The target was a phosphodiester glycosidase domain-containing protein from Catenulisporales, with the sequence: MTNTGTGWRLSDADDAGVGYDGEQARRLIGSRFAWATAETWFAADDGRRLGVVTNGARAMVILVNGDDDPGEHLAAFGAEGESCGYILANGQSDTYADRDTVPLDTAGRAVAHLIDHGTWPDDVGVIADRGDPT

The starting nanobody, numbered sequentially along its chain, was: QVQLVESGGGLVQPGGSLRLSCAASRSLSAFYISGWYRQAPGKERESVASHSRFGRPNYADSVKGRFTISRDNAKNTVYLQMNSLKPEDTAVYYCTTFDLFTREYSWGQGTQVTVSS

Computed backbone of the complex, before any changes:
């Protein structure tokens, strides 16, 4: 368990409670797709939760600040089309617009930055899901 | 956890339509998958439709083209529009949410849909 001041812990059933720094999280996210372990979840001591769902090439990355927060997600502005193969914990296979996801390497880097620094990298798009639903 | 209250069930003739509503007790983040299950007498409960916040809706083959799931995030409400109803659609319909983080389902109490002439 690492305690580099981040307070982020893995919350998946297999490794619940294990502390992660950014490099450990990036490495984990990059290796999860094999064997239908497409999801990676972290919880911070302050109530924030971070989720990553990958299809092996891209990832949906979501951060919420608490239980009632709609949250925010990473975006690839300008990306067109959609990709499938995002297998969720209930067995459902999702298709997401590529605009609402990022390449897997980008997801790993962005999550590592968030864990280590508390912010997203400047070069990654973010969409606030707390905004106007229209 | 999340409390779910269904409404809109009833008796309808074959070929008719119904719209089910499900009010959630709080705002649902992208970590929740909204869904509808149904259970006919003597049968196992089966998934009818599911919808994550950013994903495309998923449907059981038996309802594709006839049923539409949708959500209104501002009202914390999930809908199931059921068209071209058949006697085989007769069941208790349950609204569900699945929390991806906790891996827990929340269920409503169910609403009866009866399709008969």
């Amino acid at each position: 368990m690492t305690n580099t001041g981040t307070g982020w812990r893995l919350s998946d059933a297999d490794d619940a409670g294990v502390g992660y720094d950014g490099e450990q999280a990036r490495r984990l996210i990059g290796s999860r797709f094999a064997w239908a372990t497409a999801e990676t979840w972290f919880a911070a001591d302050d109530g924030r939760r971070l989720g990553v769902v990958t299809n092996g090439a891209r990832a949906m990355v979501i951060l919420v600040n608490g239980d009632d927060d709609p949250g925010e997600h990473l975006a690839a502005f300008g990306a067109e089309g959609e990709s499938c193969g995002y297998i969720l914990a209930n067995g459902q296979s999702d298709t997401y617009a590529d605009r609402d996801t990022v390449p897997l390497d980008t997801a790993g880097r962005a999550v590592a930055h968030l864990i280590d620094h508390g912010t997203w990298p400047d070069d990654v798009g973010v969409i606030a899901d707390r905004g106007d639903p229209t | 956890q999340v409390q779910l209250v269904e409404s809109g069930g009833g008796l309808v003739q074959p070929g008719g339509s119904l719209r089910l509503s499900c009010a959630a007790s709080r705002s649902l983040s992208a970590f929740y998958i909204s869904g509808w299950y149904r259970q006919a007498p003597g049968k196992e409960r089966e998934s009818v439709a599911s919808h994550s916040r950013f994903g495309r809706p998923n449907y059981a083959d038996s309802v594709k083209g006839r049923f539409t799931i949708s959500r209104d995030n501002a009202k914390n409400t999930v809908y199931l529009q059921m068209n071209s109803l058949k006697p085989e659609d007769t069941a208790v319909y349950y609204c569900t949410t699945f929390d991806l983080f906790t891996r827990e389902y929340s269920w409503g109490q169910g609403t009866q849909v009866t399709v008969s002439s």

All structures and binding effects were predicted by computation rather than measured.

The first trial combined Ile33Glu and Phe54Pro. Binder Ile33, in CDR1, had rested against target Leu88 and Gln92, and Phe54, in CDR2, against target Met60, His73, Tyr96 and Asp129. Predicted binding after these replacements was far weaker, so the starting design remained the template, the best design so far. No reliable pose emerged, perhaps because a charge had entered a partly nonpolar site while an aromatic anchor was removed.

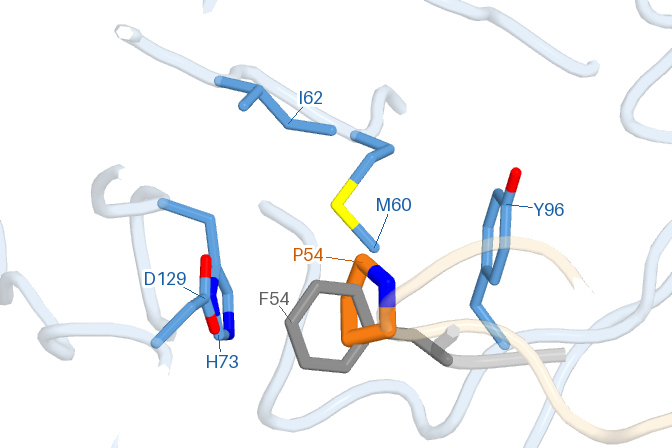
Phe54Pro is shown with the old side chain in gray, the new in orange, and target Met60, His73, Tyr96 and Asp129 in blue. The close-ups each come from a single predicted structure, whose polar contacts are dashed; the text follows the consensus of the predictions, so the two can differ.

The second trial introduced Arg26Lys and Ser52Val. Arg26 had formed a salt bridge with target Asp68, and Ser52 a hydrogen bond with target Asp94. Once both were replaced, the modelled interaction was undermined. Lys26 paired with target Asp67 instead, whereas Val52 merely lay against Asp94, suggesting that the carboxylate preferred a hydroxyl partner.

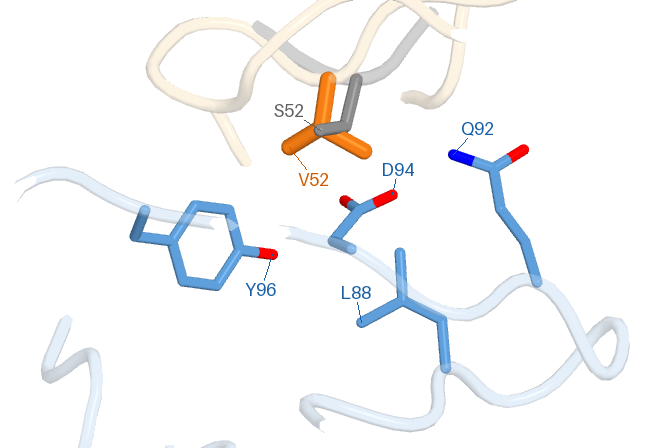
Ser52Val is shown with target Gln92, Asp94 and Tyr96.

Leu100Tyr and Tyr105Leu followed in CDR3, where Leu100 had contacted target Trp41 and Leu88, and Tyr105 had grazed target Asn90. Owing to this pair, the predicted complex weakened. Tyr100 met target Glu39, Trp41 and Ala89, and Leu105 made no lasting contact. Binder Ala30, Phe31 and Phe101 lost some packing, so the larger ring may have displaced them.

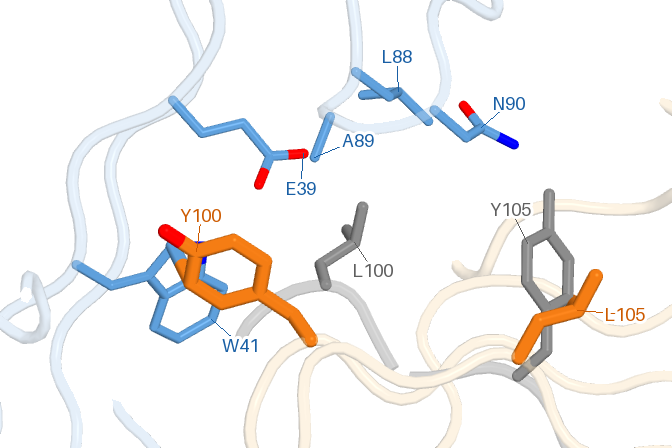
Leu100Tyr and Tyr105Leu are shown with target Glu39, Trp41 and Asn90.

The fourth trial paired Ser29Gly with Gly55Leu. Ser29 had lain against target Pro70, while Gly55 had only brushed target Asp94, Thr95 and Tyr96. The variant's computed interaction lost much strength against the template. Without a dependable pose, contacts could not explain this, although adding or removing glycine can alter loop shape.

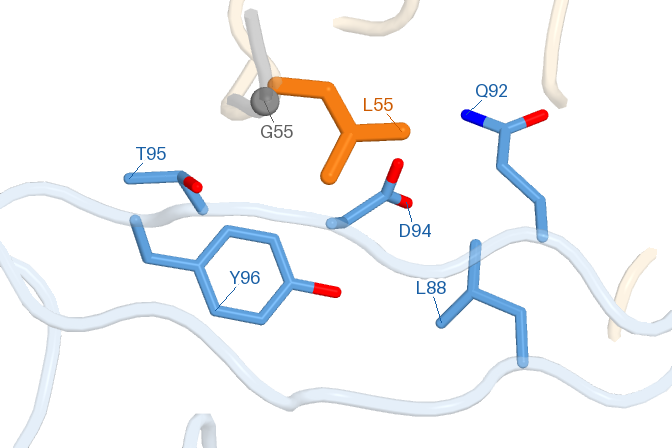
Gly55Leu is shown with target Asp94, Thr95 and Tyr96.

In the fifth trial, Phe54Ser removed the ring beside target Met60 and Tyr96, and Arg103Tyr replaced a residue that had paired with target Glu39 and touched Ala89. This variant was expected to bind far more weakly than the template. The nanobody shifted, placing Ser54 against target Asp100 and Tyr103 against target Ser11 and Trp41. Losing the ring, the salt bridge or both probably unseated it.

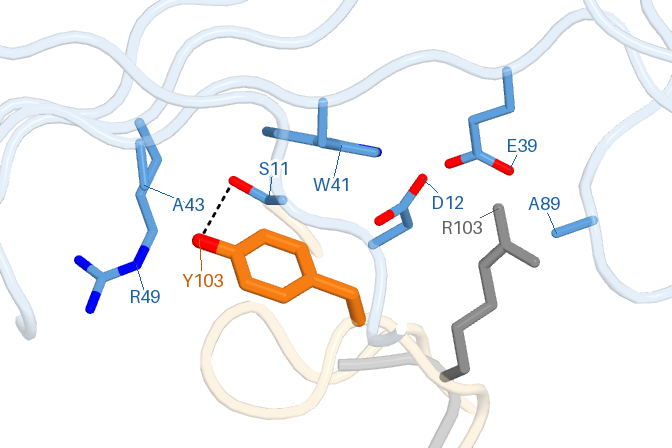
Arg103Tyr is shown with target Ser11, Glu39 and Trp41.

The sixth trial tested Phe98His and Phe101Glu. Phe98 had covered target Ala89 and Asn90, and Phe101 had sat among target Ser11, Trp41, Ala43 and Arg49. Binding afterwards was predicted to be far weaker. His98 retained only Asn90, while Glu101 kept Trp41 and formed a salt bridge with Arg49. The new charge pair apparently could not repay the lost nonpolar packing.

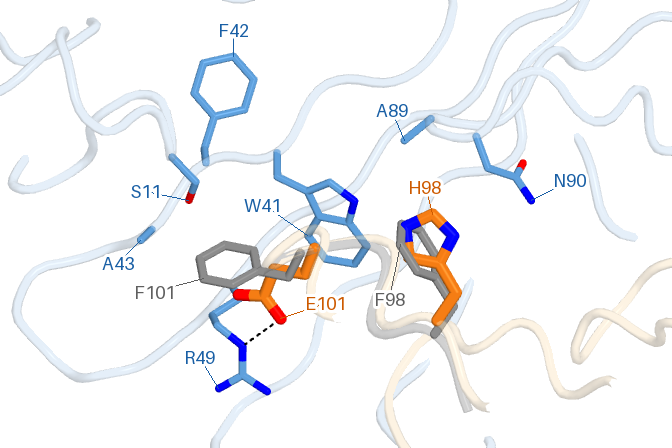
Phe101Glu and Phe98His are shown with target Trp41, Arg49 and Asn90.

Next came Gly55Glu, at the edge of target Asp94, and Leu100Gln, where leucine had met target Trp41 and Leu88. Once these replacements were made, the computed interaction was undermined. Gln100 hydrogen-bonded to target Glu39 and Glu55 to target Gln92, but Glu55 also approached Asp94. Repulsion between these carboxylates plausibly outweighed the new bonds.

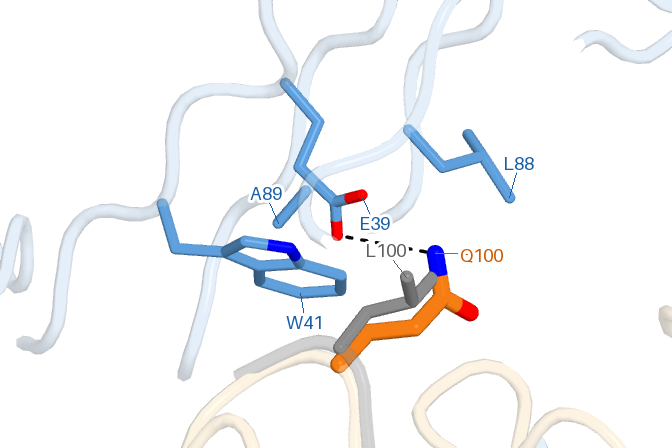
Leu100Gln is shown with target Glu39, Trp41 and Leu88.

The eighth trial joined Phe31Met to Arg103Pro. Phe31 had spanned target Trp41, Arg49, Leu50, Gly51, Ile62 and Val64, and Arg103 had engaged target Glu39 and Ala89. Owing to these replacements, the modelled complex weakened. The pose moved, leaving Met31 without a stable partner and Pro103 against target Ser11, while binder Phe98 lost its packing. Proline may have distorted CDR3, although its effect was not isolated.

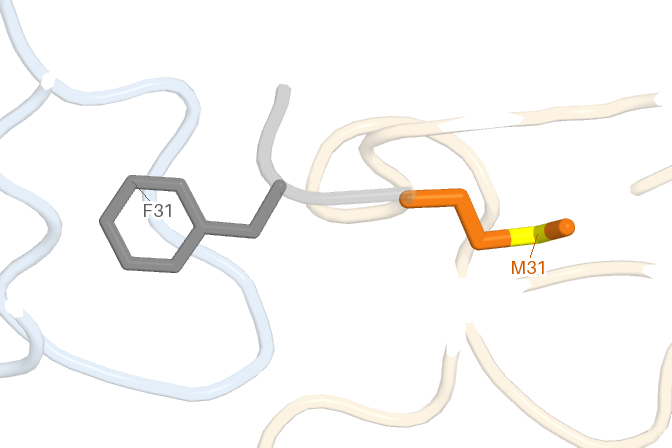
Phe31Met is shown with the old binder superimposed on the new pose.

The ninth trial combined Phe31Met, at the patch around target Trp41 and Val64, with Asn58Leu, where asparagine had skimmed target Gln92, Ser93 and Asp94. The predicted interaction gained strength over the template, and both replacements were carried forward. Met31 held target Trp41, Arg49 and Val64, and Leu58 settled against Gln92. Position 31 thus appeared not to require a ring, and the added CDR2 packing may have supplied the gain.

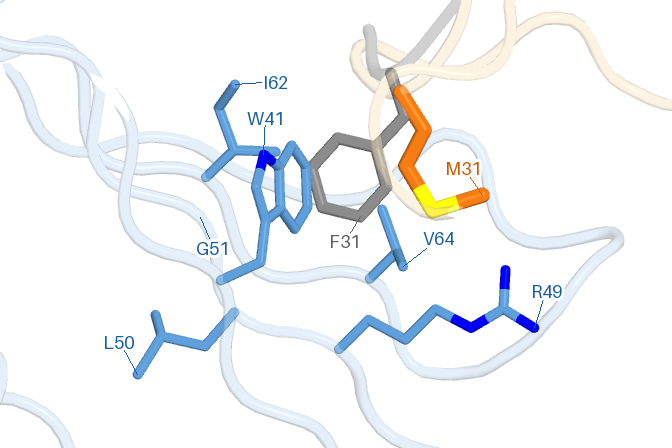
Phe31Met is shown with target Trp41, Arg49, Ile62 and Val64.

The new template then received Ile33Leu and Phe101Trp. Ile33 had adjoined target Leu88 and Gln92, and Phe101 had occupied the site around target Trp41 and Ala43. Expected binding fell far below the template's. In a shifted pose, Leu33 scarcely reached the target, Trp101 moved toward target Gly47 and Val64 through Asp67, and binder Met31 lost target Trp41 and Arg49. The indole was possibly too large for the original site.

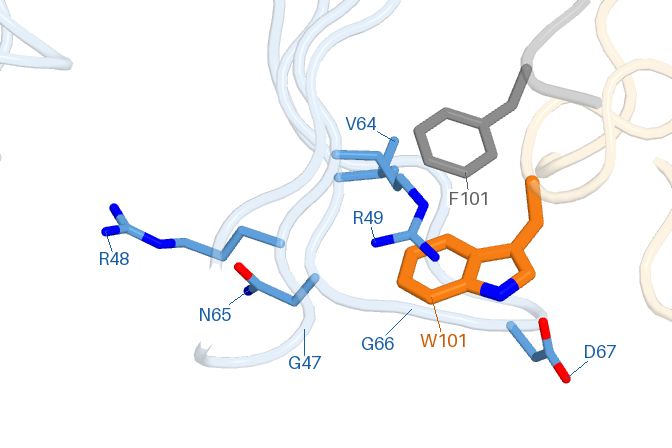
Phe101Trp is shown with target Arg49, Val64 and Asp67, the old binder superimposed on the new pose.

In the eleventh trial, Phe54Met and Phe98Leu replaced the rings beside target His73 and Tyr96 and beside target Ala89 and Asn90, respectively. Computed binding afterwards was far weaker. Met54 kept most neighbours but exchanged target Asp129 for Asp100, Leu98 lost target Ala89, and binder Ile33 parted from target Gln92. Hydrophobicity alone seemed insufficient at one or both positions.

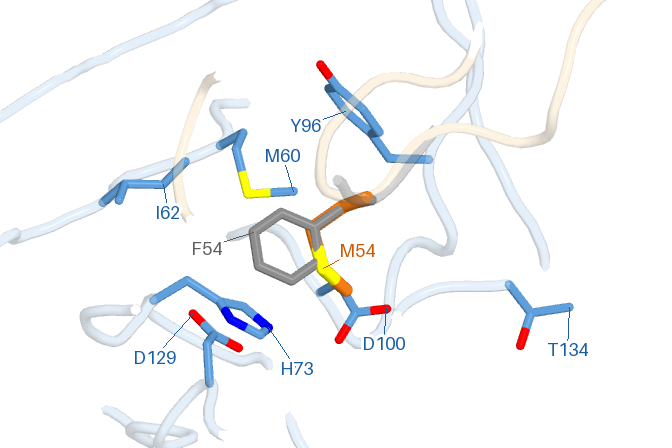
Phe54Met is shown with target Met60, His73, Tyr96 and Asp100.

The twelfth trial brought together Ala30Val, where alanine had touched target Ile62, and Phe101Glu, where the ring had lain against target Trp41 and Arg49. With both in place, the predicted interaction was severely undermined. No trustworthy pose was available to explain this, though the result was consistent with a preference for phenylalanine at binder position 101.

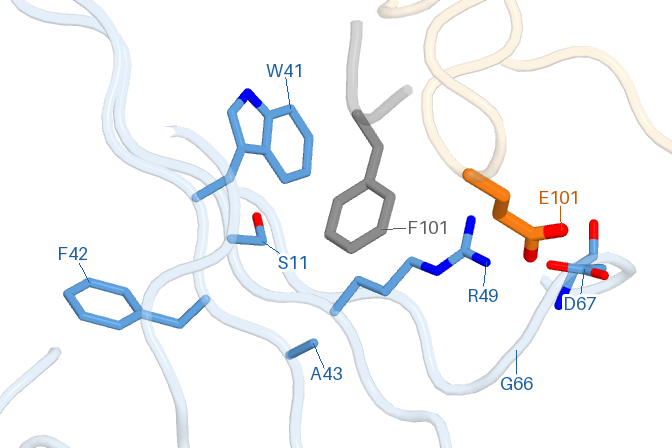
Phe101Glu is shown with target Trp41, Ala43 and Arg49, the variant superimposed on the earlier pose.

The thirteenth trial examined Ser29Asn and Arg56Tyr. Ser29 had touched target Pro70, and Arg56 had made a salt bridge with target Glu82 and a backbone hydrogen bond with target Thr95. Owing to the pair, the modelled complex strengthened, and the variant became the template. Asn29 kept Pro70, reached target Val64 and hydrogen-bonded to the backbone of target Asp69. Tyr56 hydrogen-bonded to Glu82 and lay against it and Thr95, while binder Ser27 gained a backbone hydrogen bond to target Asp68. Either replacement may have helped by combining polar bonding with packing.

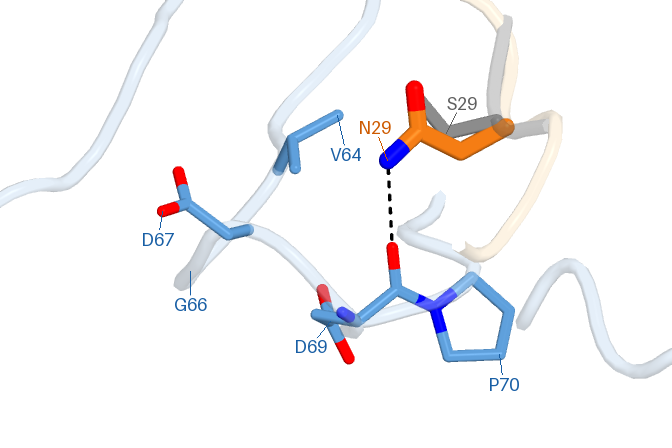
Ser29Asn is shown with target Val64, Asp69 and Pro70.

Arg26Tyr and Arg103His were tried next. In this template, Arg26 only grazed target Asp67 and Asp68, and Arg103 leaned on target Ala89. The variant's computed interaction lost a great deal of strength, and no pose could be assigned reliably. The modest former contacts did not explain so large a loss, but the arginines may have offered longer-range attraction to the acidic target.

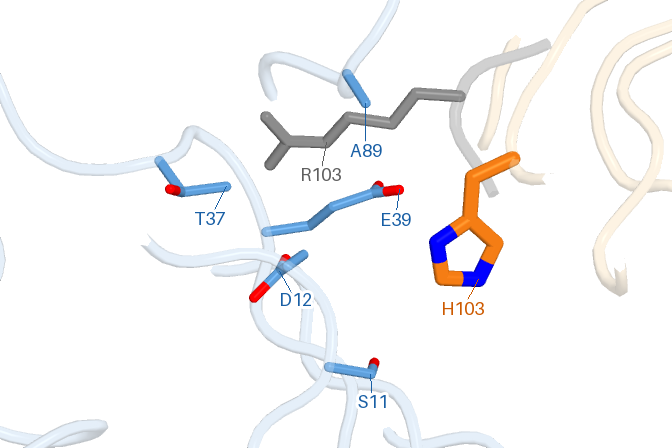
Arg103His is shown with target Glu39 and Ala89, the variant superimposed on the earlier pose.

The fifteenth trial applied Met31Ile and Leu100Gln. Met31 had contacted target Trp41, Arg49 and Val64, while Leu100 by then touched target Glu39, Trp41 and Ala89. This variant was expected to bind more strongly than the template, and succeeded it. Ile31 preserved the methionine's partners, and Gln100 hydrogen-bonded to Glu39 while still touching Trp41. Binder Tyr56 gained a backbone bond to target Thr95, whereas Ser27 released target Asp68. Glutamine plausibly suited this partly polar site, suggesting that the seventh trial's loss owed more to Gly55Glu.

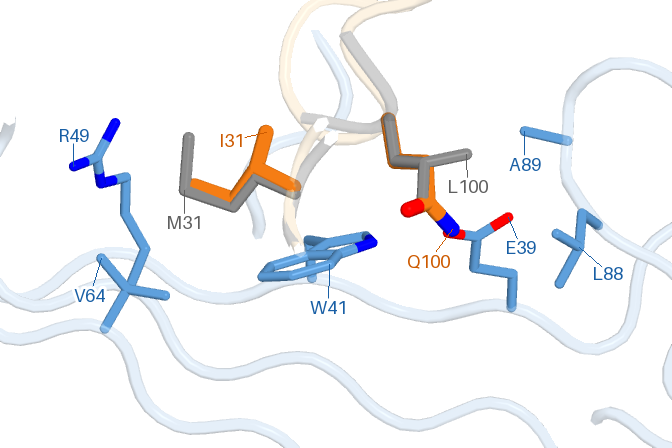
Leu100Gln and Met31Ile are shown with target Glu39, Trp41, Arg49 and Val64.

The sixteenth trial introduced Ile33Met and Leu58Phe. Both old residues had rested on target Gln92, and Ile33 also on target Leu88. Predicted binding after these replacements was far weaker. Met33 kept its partners and added target Asn90, while Phe58 hardly reached Gln92. Looser packing there may have contributed, but the contacts did not account for the size of the loss.

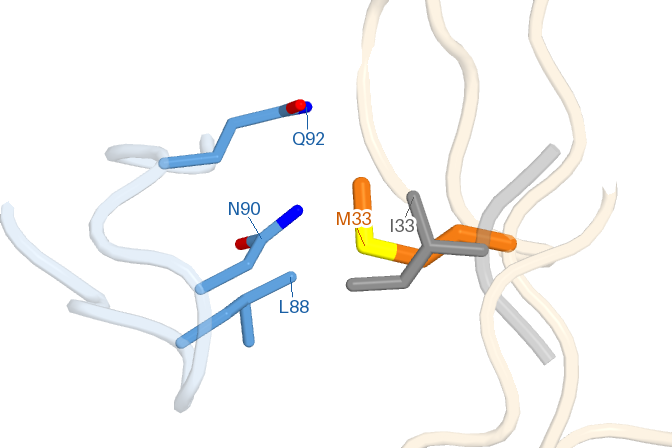
Ile33Met is shown with target Leu88, Asn90 and Gln92.

The best design was therefore that of the fifteenth trial, which carried Ser29Asn, Phe31Ile, Arg56Tyr, Asn58Leu and Leu100Gln and was predicted to bind far better than the starting nanobody. Its sequence was: QVQLVESGGGLVQPGGSLRLSCAASRSLNAIYISGWYRQAPGKERESVASHSRFGYPLYADSVKGRFTISRDNAKNTVYLQMNSLKPEDTAVYYCTTFDQFTREYSWGQGTQVTVSS

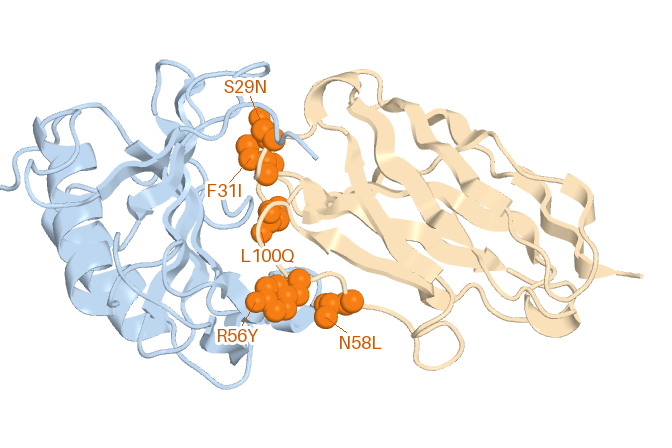
The final complex is shown with the target in pale blue, the binder in pale orange and the altered side chains as orange spheres.

Overall, the predictions favored a binder anchored by three phenylalanines: Phe54 against target Met60, His73 and Tyr96, Phe98 against target Ala89 and Asn90, and Phe101 against target Trp41 and Arg49. They favored aliphatic support from Ile31 near target Trp41 and Val64, and from Ile33 and Leu58 around target Gln92. Neutral hydrogen-bond donors suited the acidic surface, with binder Ser52, Tyr56 and Gln100 meeting target Asp94, Glu82 and Glu39, respectively, and binder Asn29 reaching the backbone of target Asp69. They disfavored designs that replaced those phenylalanines, removed Arg26 or Arg103, enlarged Gly55, or placed glutamate at binder positions 33 or 101. Because every trial changed two residues, each positional preference remained an inference.